# Side-chain swaps in a nanobody against a RelE/StbE toxin

The target is a type II toxin-antitoxin system mRNA interferase toxin of the RelE/StbE family, from a Myxococcales bacterium.

Target sequence: MNLTRRVQKQILKLPAHVQRKLLTWSRMVGKLGLEEVRKVPGWHDEPLVGPRRDSRSIRLSRAYRAMYRVVQDRGEEVVSVEEVNKHDY

Starting nanobody, numbered sequentially along the chain: DVQLQASGGGSVQAGGSLRLSCVASQNILKDDVAGWYRQVPGSQRERVALIADDDTYYAGSVEGRFTISRDNAKNSIYLQMNNLKPEDSAVYYCRAYSSGSYWGQGTQVTVSS

Predicted starting complex, target first:
């Protein structure tokens, strides 16, 4: 899983339970593979629409989602977390 | 060598309950991703339940009927299976994802109508 410096800084500002949830997701992806984790309904893995339709989101909590996409890195598919956003309800 | 021991299978009538247990010889079930799979002859193994940290995840066909749990002190995971159906009949395997992929020996579950 790849994280930009910007995203790394975002993660450090998140509530602790949101950080743990993202780490749990990352561990599951590493152990099971992304396609298998997408079948796990608790993550609410959903495609984005419009200009970001190559990206997907997962639910980390009621208020937070992470956006990710699959990119090529040296001939391998790599999960890149692009953003972690708070939803105001 | 690291060993996983699955137990608790058996025969039960539809609507019945069983509890499966999986014990590891080393700390490969503790604080990591682990789960239960099942397989009928001629098919691929199907994921039934996962536990990762304190979170649990289930296949849709068993949600609400099965419960995975972990006892880190005993290096064990469990699968409580309630309201069993004939389509739950399979060989059940536990799996640990620590330091590679470790599979337990299977335990047969047979549910008669």
């Amino acid at each position: 899983m790849n994280l930009t410096r910007r995203v790394q800084k975002q993660i450090l500002k998140l509530p602790a339970h949101v950080q743990r949830k993202l780490l749990t997701w990352s561990r599951m992806v590493g152990k099971l593979g992304l396609e298998e984790v997408r079948k796990v309904p608790g993550w609410h893995d959903e495609p984005l629409v419009g200009p970001r339709r190559d990206s997907r989101s997962i639910r980390l909590s009621r208020a937070y989602r992470a956006m990710y996409r699959v990119v090529q890195d040296r001939g391998e598919e790599v999960v890149s977390v692009e953003e972690v956003n708070k939803h105001d309800y | 060598d690291v060993q996983l021991q699955a137990s608790g299978g058996g025969s039960v009538q539809a609507g019945g309950s069983l509890r499966l247990s999986c014990v590891a010889s080393q700390n490969i079930l503790k604080d990591d991703v682990a789960g239960w799979y099942r397989q009928v002859p001629g098919s691929q193994r199907e994921r039934v339940a996962l536990i990762a940290d304190d979170d649990t995840y289930y296949a849709g066909s068993v949600e609400g009927r099965f419960t995975i749990s972990r006892d880190n002190a005993k290096n064990s995971i469990y699968l409580q299976m309630n309201n069993l159906k004939p389509e739950d009949s399979a060989v059940y395997y536990c799996r640990a994802y620590s330091s590679g992929s470790y599979w337990g020996q299977g335990t047969q579950v047979t549910v008669s109508s």

All structures and binding outcomes here are computed predictions, with nothing measured.

1. What happens with methionine in place of Tyr58 and glycine in place of Ser98? These CDR2 and CDR3 residues only graze the target's Pro41 and Lys31, respectively. The modelled interface is about as good as before, so the parent sequence stays. Both contacts remain marginal, and a new salt bridge between binder Asp32 and target Arg27 brings no evident gain.

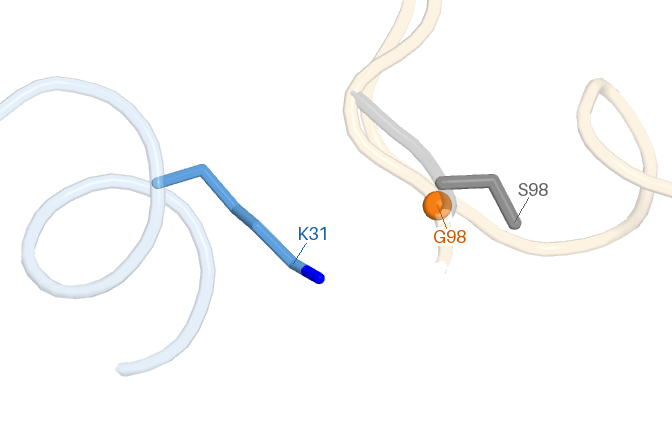
Glycine in place of Ser98 near target Lys31, with old side chains gray, new ones orange and target residues blue. Each close-up shows one of several predicted models, with close polar atoms joined by dashes; the text follows the consensus of the predictions, so the two can differ.

2. What does phenylalanine do in place of both Tyr57 and Tyr97? The first, in CDR2, rests against target Met28, Val40 and Trp43, and the second, in CDR3, against Lys31 and Leu32. The mutant is predicted to bind better and becomes the parent sequence. Both rings keep their partners, and Phe97 adds a backbone hydrogen bond to Lys31. Shedding hydroxyls may suit these largely nonpolar surfaces.

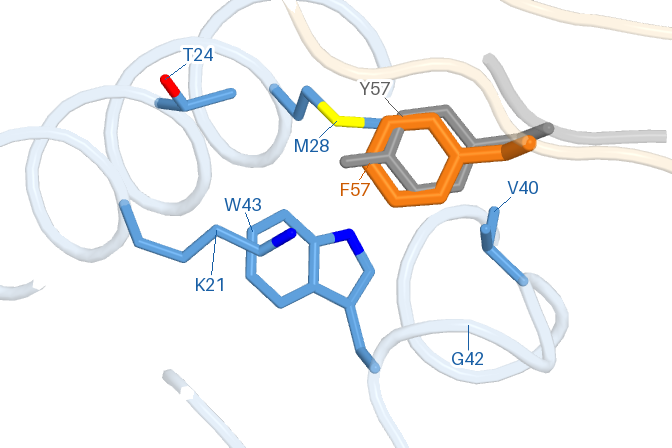
Phenylalanine in place of Tyr57, with target Met28, Val40 and Trp43.

3. How does CDR2 take aspartate in place of Leu50 and arginine in place of Asp53? Leu50 brushes target Met28, Leu32 and Val40, while Asp53 hydrogen-bonds to Thr24 and pairs with Arg27. The mutant underperforms badly in silico, with no reliable binding pose. Plausibly, one swap puts charge beside a greasy patch and the other repels Arg27.

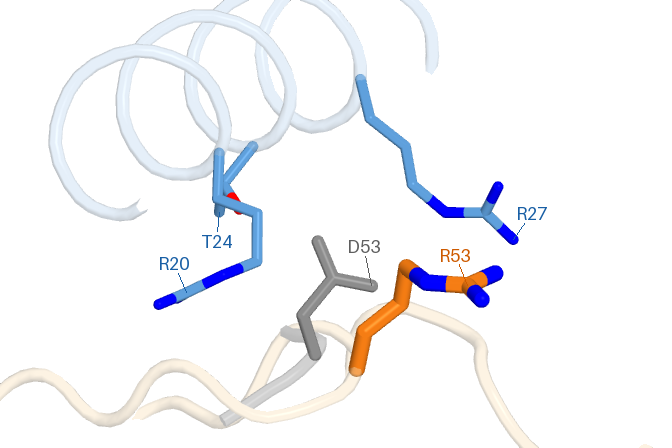
Arginine in place of Asp53, with target Arg20, Thr24 and Arg27.

4. What about glutamate in place of Val33 and leucine in place of Asp53? Val33, in CDR1, lies against target Arg27, Met28, Lys31 and Leu32, and Asp53 makes polar contacts with Thr24 and Arg27. Predicted binding is far worse, and the complex cannot be modelled with confidence. Burying a carboxylate against Met28 and Leu32 could be costly, though the Asp53 swap may contribute.

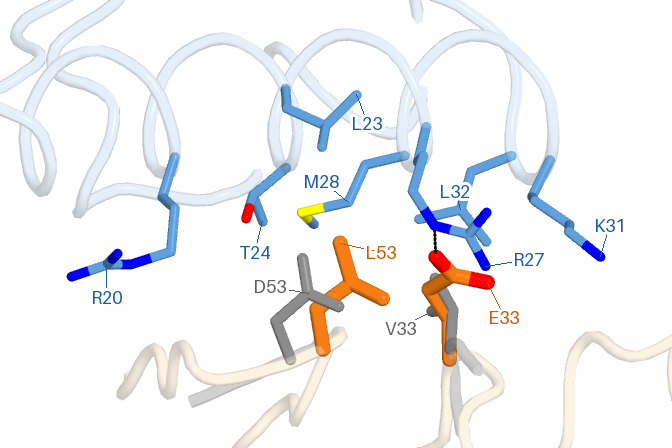
Glutamate in place of Val33 and leucine in place of Asp53, with target Thr24, Arg27, Met28 and Leu32.

5. What follows from valine in place of Asp55 and glutamine in place of Ser98? Asp55, in CDR2, touches target Thr24 and forms a salt bridge with Lys21, while Ser98 now has a backbone hydrogen bond to Lys31. The pair is expected to hurt greatly, and no dependable pose emerges. Valine cannot serve as a polar partner, which may matter here.

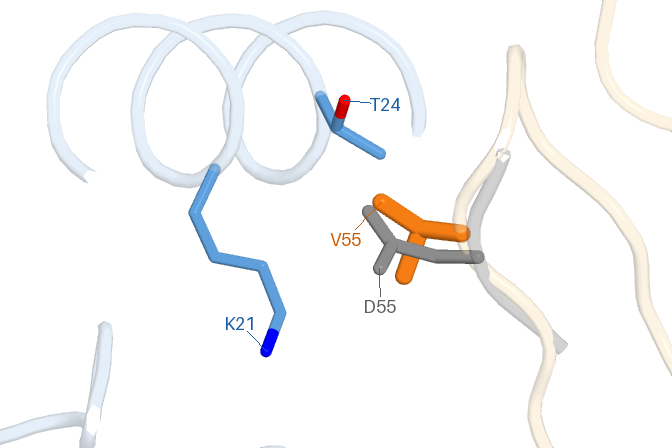
Valine in place of Asp55, with target Lys21 and Thr24.

6. How do isoleucine in place of Leu50 and leucine in place of Phe57 fare? Both old residues border target Met28 and Val40, Leu50 only lightly, and Phe57 also reaches Trp43. The mutant is far inferior by the score and lacks a convincing pose. Both swaps stay hydrophobic, so shape probably matters, perhaps the broad face of the ring.

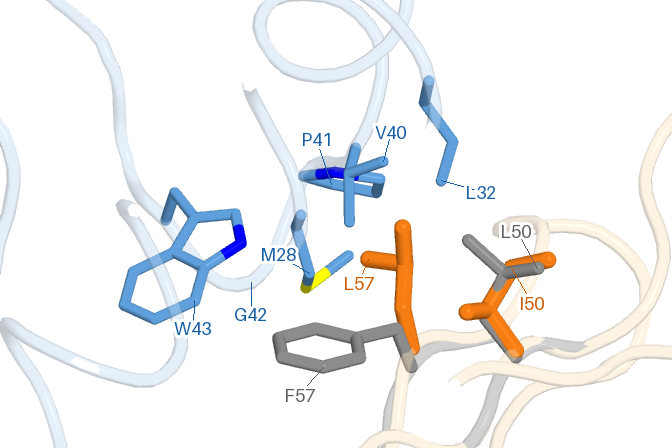
Leucine in place of Phe57 and isoleucine in place of Leu50, overlaid on the parent pose with target Met28, Val40 and Trp43.

7. What comes of glutamate in place of Val33 and lysine in place of Phe57? The old side chains both contact target Met28, with Val33 extending to Leu32 and Phe57 to Trp43. The modelled interface deteriorates sharply, leaving the pose uncertain. Either charge would likely give up water without enough compensation on this nonpolar surface.

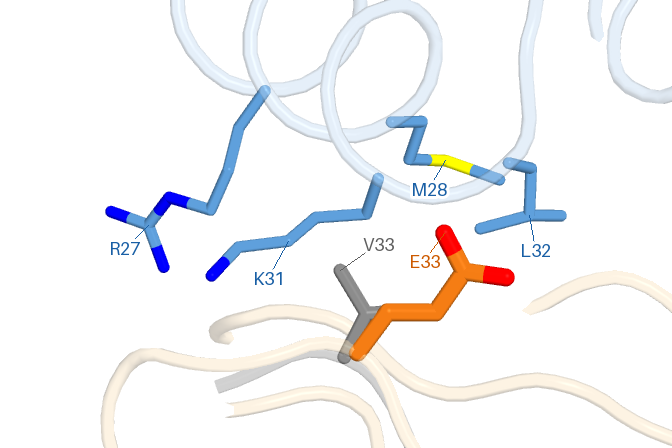
Glutamate in place of Val33, overlaid on the parent pose with target Arg27, Met28, Lys31 and Leu32.

8. What is the effect of valine in place of Phe57 and leucine in place of Phe97? One ring covers target Met28, Val40 and Trp43, the other Lys31 and Leu32. The mutant is predicted to bind much worse, with no trustworthy arrangement. Valine may be too small for its patch, but the swaps cannot be judged separately.

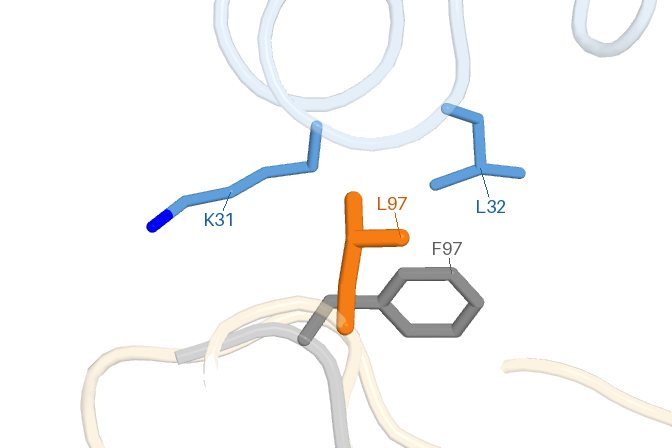
Leucine in place of Phe97, overlaid on the parent pose with target Lys31 and Leu32.

9. And asparagine in place of Asp55, with histidine in place of Phe57? Asp55 pairs with target Lys21, and Phe57 sits on the patch around Met28. This mutant underperforms heavily in silico and finds no credible pose. Histidine keeps a ring, but a smaller, more polar one that may suit the patch poorly.

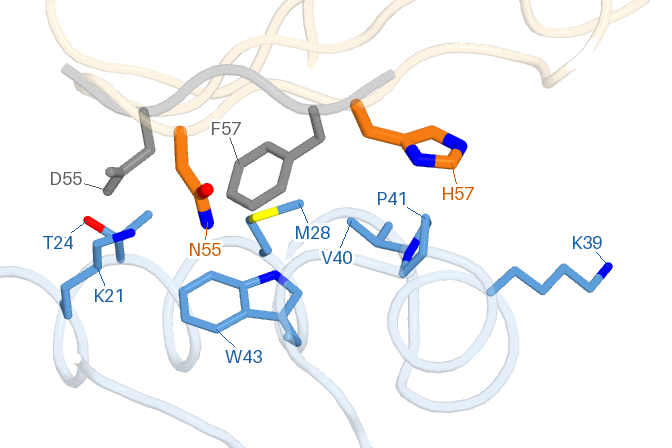
Histidine in place of Phe57 and asparagine in place of Asp55, with target Lys21, Met28, Val40 and Trp43.

10. What changes with isoleucine in place of Asp54 and valine in place of Phe97? Asp54, in CDR2, has no lasting target contact, while Phe97 meets Lys31 and Leu32. The modelled interface improves, and both swaps carry forward. Ile54 leans on target Arg20, and Val97 keeps the packing without the backbone hydrogen bond. Binder Tyr37 and Arg95 gain polar contacts with target Glu36, while Asp53 releases Thr24 and Arg27. Position 97 apparently needs no ring, which casts suspicion on Val57 in mutant 8.

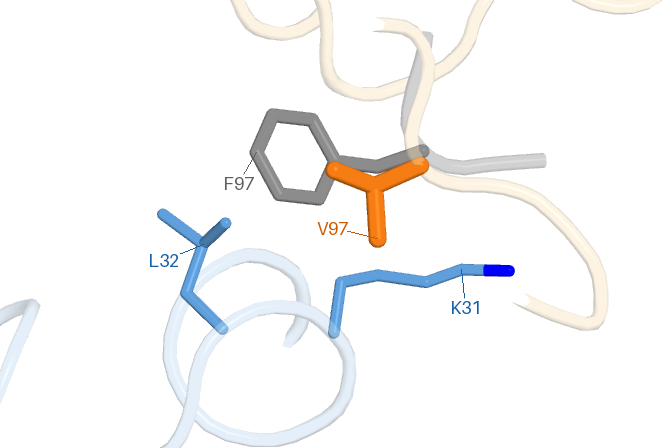
Valine in place of Phe97, with target Lys31 and Leu32.

11. What if glutamine goes in place of both Ala52 and Phe57? Both CDR2 residues touch target Met28, and Phe57 also contacts Val40 and Trp43. The result is far inferior by the score, with no well-defined pose. Glutamine may crowd alanine's small space, or be too polar to replace the ring.

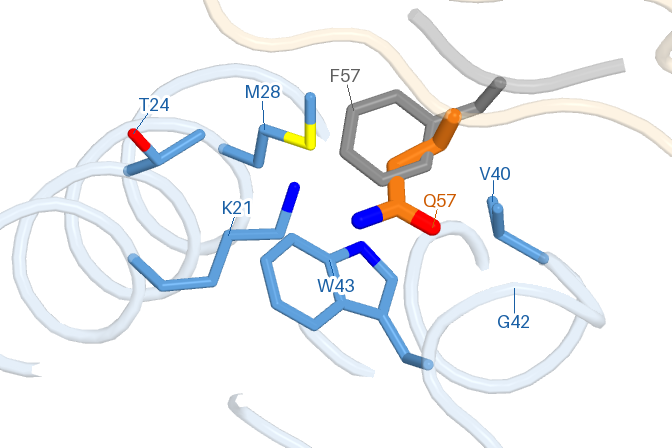
Glutamine in place of Phe57, with target Met28, Val40 and Trp43.

12. How about proline in place of Asp32 and phenylalanine in place of Arg95? These CDR1 and CDR3 residues form salt bridges with target Lys31 and Glu36, respectively. The swaps are expected to hurt. Pro32 makes no stable contact, and Phe95 only skims target Leu32. Binder Tyr37 also loses Glu36, and Val97 loses Leu32. The missing charge pairs are a likely cause.

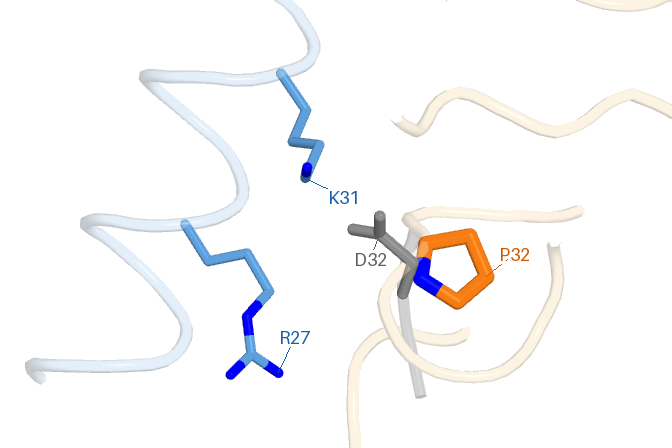
Proline in place of Asp32, with target Arg27 and Lys31.

13. How does CDR3 respond to proline in place of Ser98 and arginine in place of Gly100? Ser98 has a backbone hydrogen bond to target Lys31, and Gly100 has no regular partner. The mutant outperforms the parent sequence in silico and replaces it. Pro98 keeps the bond and Arg100 stays unengaged, so contacts do not explain the gain. Both swaps might stiffen the loop.

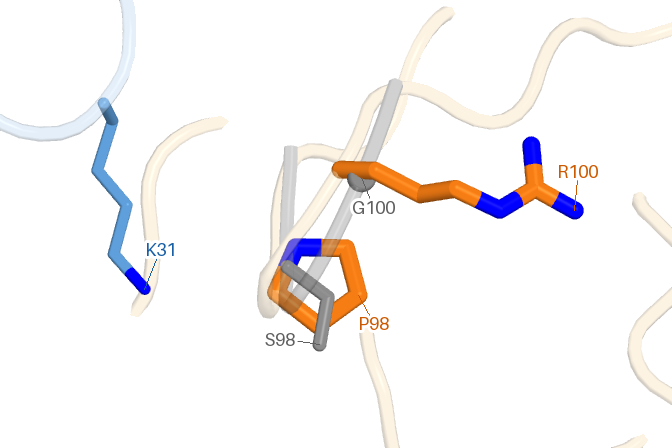
Proline in place of Ser98 and arginine in place of Gly100, with target Lys31.

14. What do glutamate in place of Ile54 and asparagine in place of Asp55 bring? Ile54 touches target Arg20, while Asp55 pairs with Arg20, contacts Lys21 and hydrogen-bonds to Thr24. Predicted binding is essentially unchanged, and the parent sequence stands. Glu54 takes over the salt bridge, Asn55 keeps the other contacts, and binder Asp53 regains Thr24 and Arg27. The neighboring acid may compensate, though this result also points toward His57 as the problem in mutant 9.

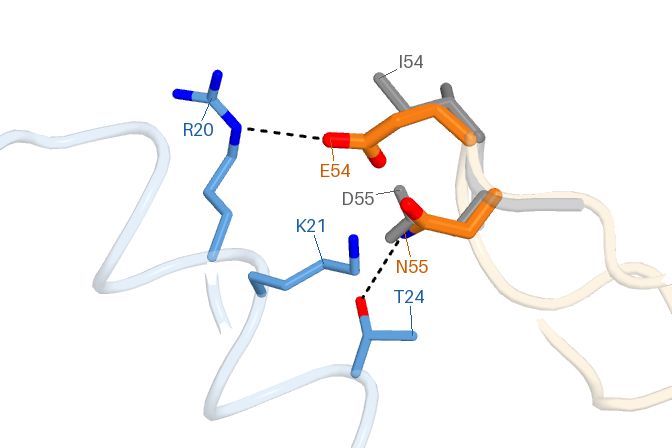
Glutamate in place of Ile54 and asparagine in place of Asp55, with target Arg20, Lys21 and Thr24.

15. What does CDR1 make of lysine in place of Leu29 and isoleucine in place of Val33? Leu29 has no persistent contact, whereas Val33 nestles against target Met28, Lys31 and Leu32. The mutant is superior by the score and becomes the parent sequence. Ile33 keeps those partners and may fill the space more fully. Lys29 does not engage the target, but could still contribute.

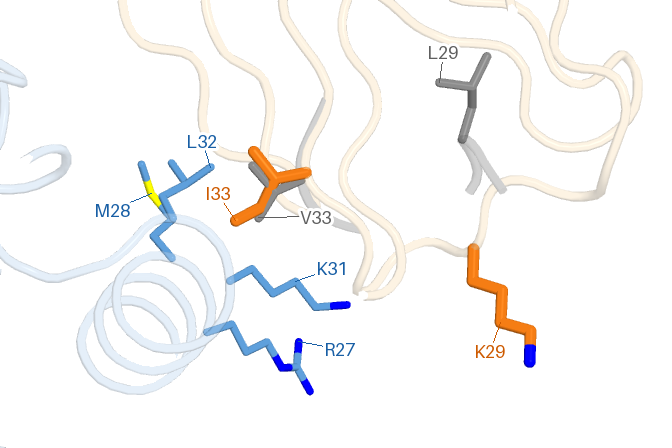
Isoleucine in place of Val33 and lysine in place of Leu29, with target Met28, Lys31 and Leu32.

16. What results from valine in place of Ile54 and aspartate in place of Phe57? Ile54 rests on target Arg20, and Phe57 on Met28, Val40 and Trp43. The modelled interface deteriorates severely, and no reliable pose remains. Position 54 has accepted quite different residues, so the charge at 57 is the likelier cause.

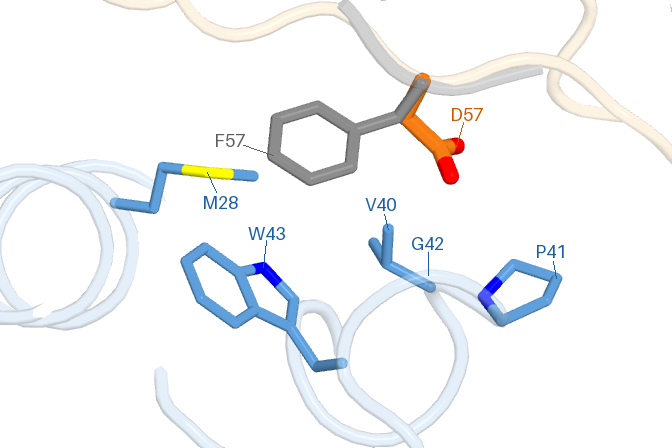
Aspartate in place of Phe57, overlaid on the parent pose with target Met28, Val40 and Trp43.

17. What happens with serine in place of Lys30 and aspartate in place of Ser99? Neither old residue, in CDR1 and CDR3 respectively, consistently touches the target. The mutant is level by the score and is not carried forward. The new residues are just as detached, which probably explains the tie.

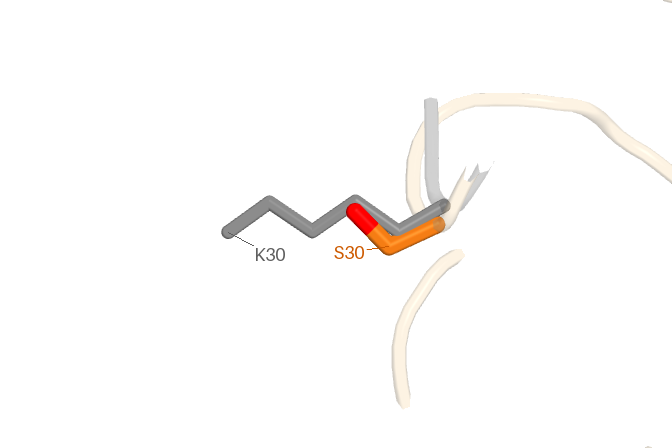
Serine in place of Lys30, with no target residue near enough to draw.

18. How do arginine in place of Asp55 and tyrosine in place of Phe57 work out? Asp55 now pairs with both target Arg20 and Lys21 and bonds to Thr24, while Phe57 covers Met28, Val40 and Trp43. The mutant is predicted to bind far worse, with no convincing pose. Tyr57 was accommodated in the starting design, so repulsion between Arg55 and those basic residues seems the stronger explanation.

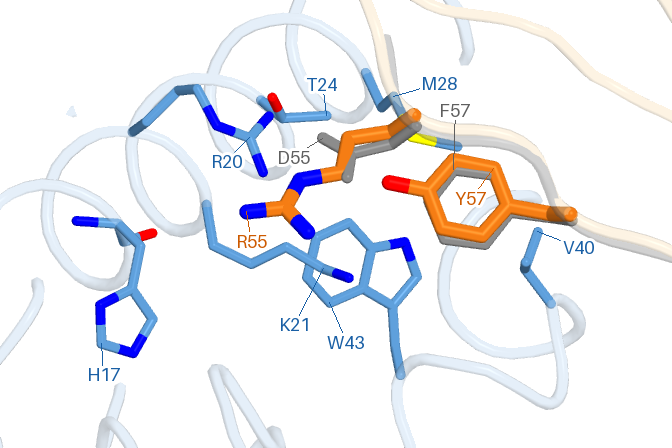
Arginine in place of Asp55 and tyrosine in place of Phe57, overlaid on the parent pose with target Arg20, Lys21, Met28 and Trp43.

19. What about phenylalanine in place of Leu50 and glutamine in place of Asp55? Leu50 lightly touches target Met28, Leu32 and Val40, and Asp55 engages Arg20, Lys21 and Thr24. The pair is expected to hurt badly, and the pose is unresolved. The ring may crowd the interface, or glutamine may be too long for contacts that aspartate and asparagine both make.

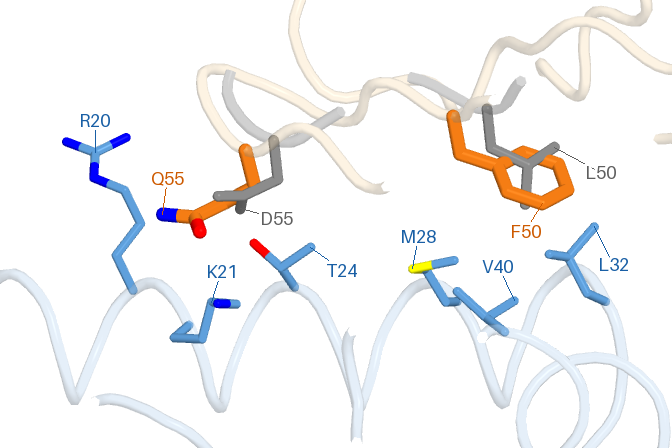
Glutamine in place of Asp55 and phenylalanine in place of Leu50, with target Arg20, Lys21, Thr24, Met28 and Leu32.

The best design overall is mutant 15, which carries Lys29, Ile33, Ile54, Phe57, Val97, Pro98 and Arg100. It is predicted to bind far better than the starting nanobody, with moderate confidence in the modelled interface.

Final sequence: DVQLQASGGGSVQAGGSLRLSCVASQNIKKDDIAGWYRQVPGSQRERVALIADIDTFYAGSVEGRFTISRDNAKNSIYLQMNNLKPEDSAVYYCRAVPSRSYWGQGTQVTVSS

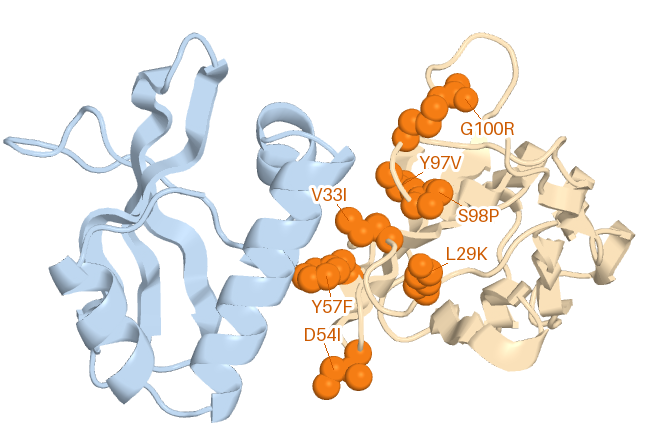
The whole final complex, with the target pale blue, the binder pale orange and side chains that differ from the start as orange spheres.

On this mostly helical site, the predictions favor a nonpolar center. Binder Phe57 covers target Met28, Val40 and Trp43, small Ala52 adjoins Met28, and branched Ile33 and Val97 meet Lys31 and Leu32. Around that center, they favor complementary charges: binder Asp55 toward target Arg20 and Lys21, Asp31 toward Arg27, Asp32 toward Lys31, and Arg95, supported by Tyr37, toward Glu36. Position 54 accepts isoleucine or, alongside Asn55, glutamate, and Pro98 preserves a backbone bond to Lys31.

The predictions argue against charge at binder positions 33 and 57, an aliphatic or strongly polar residue at 57, arginine at 53 or 55, and replacing Leu50. Since every mutant carries two swaps, these preferences remain inferences about the individual positions.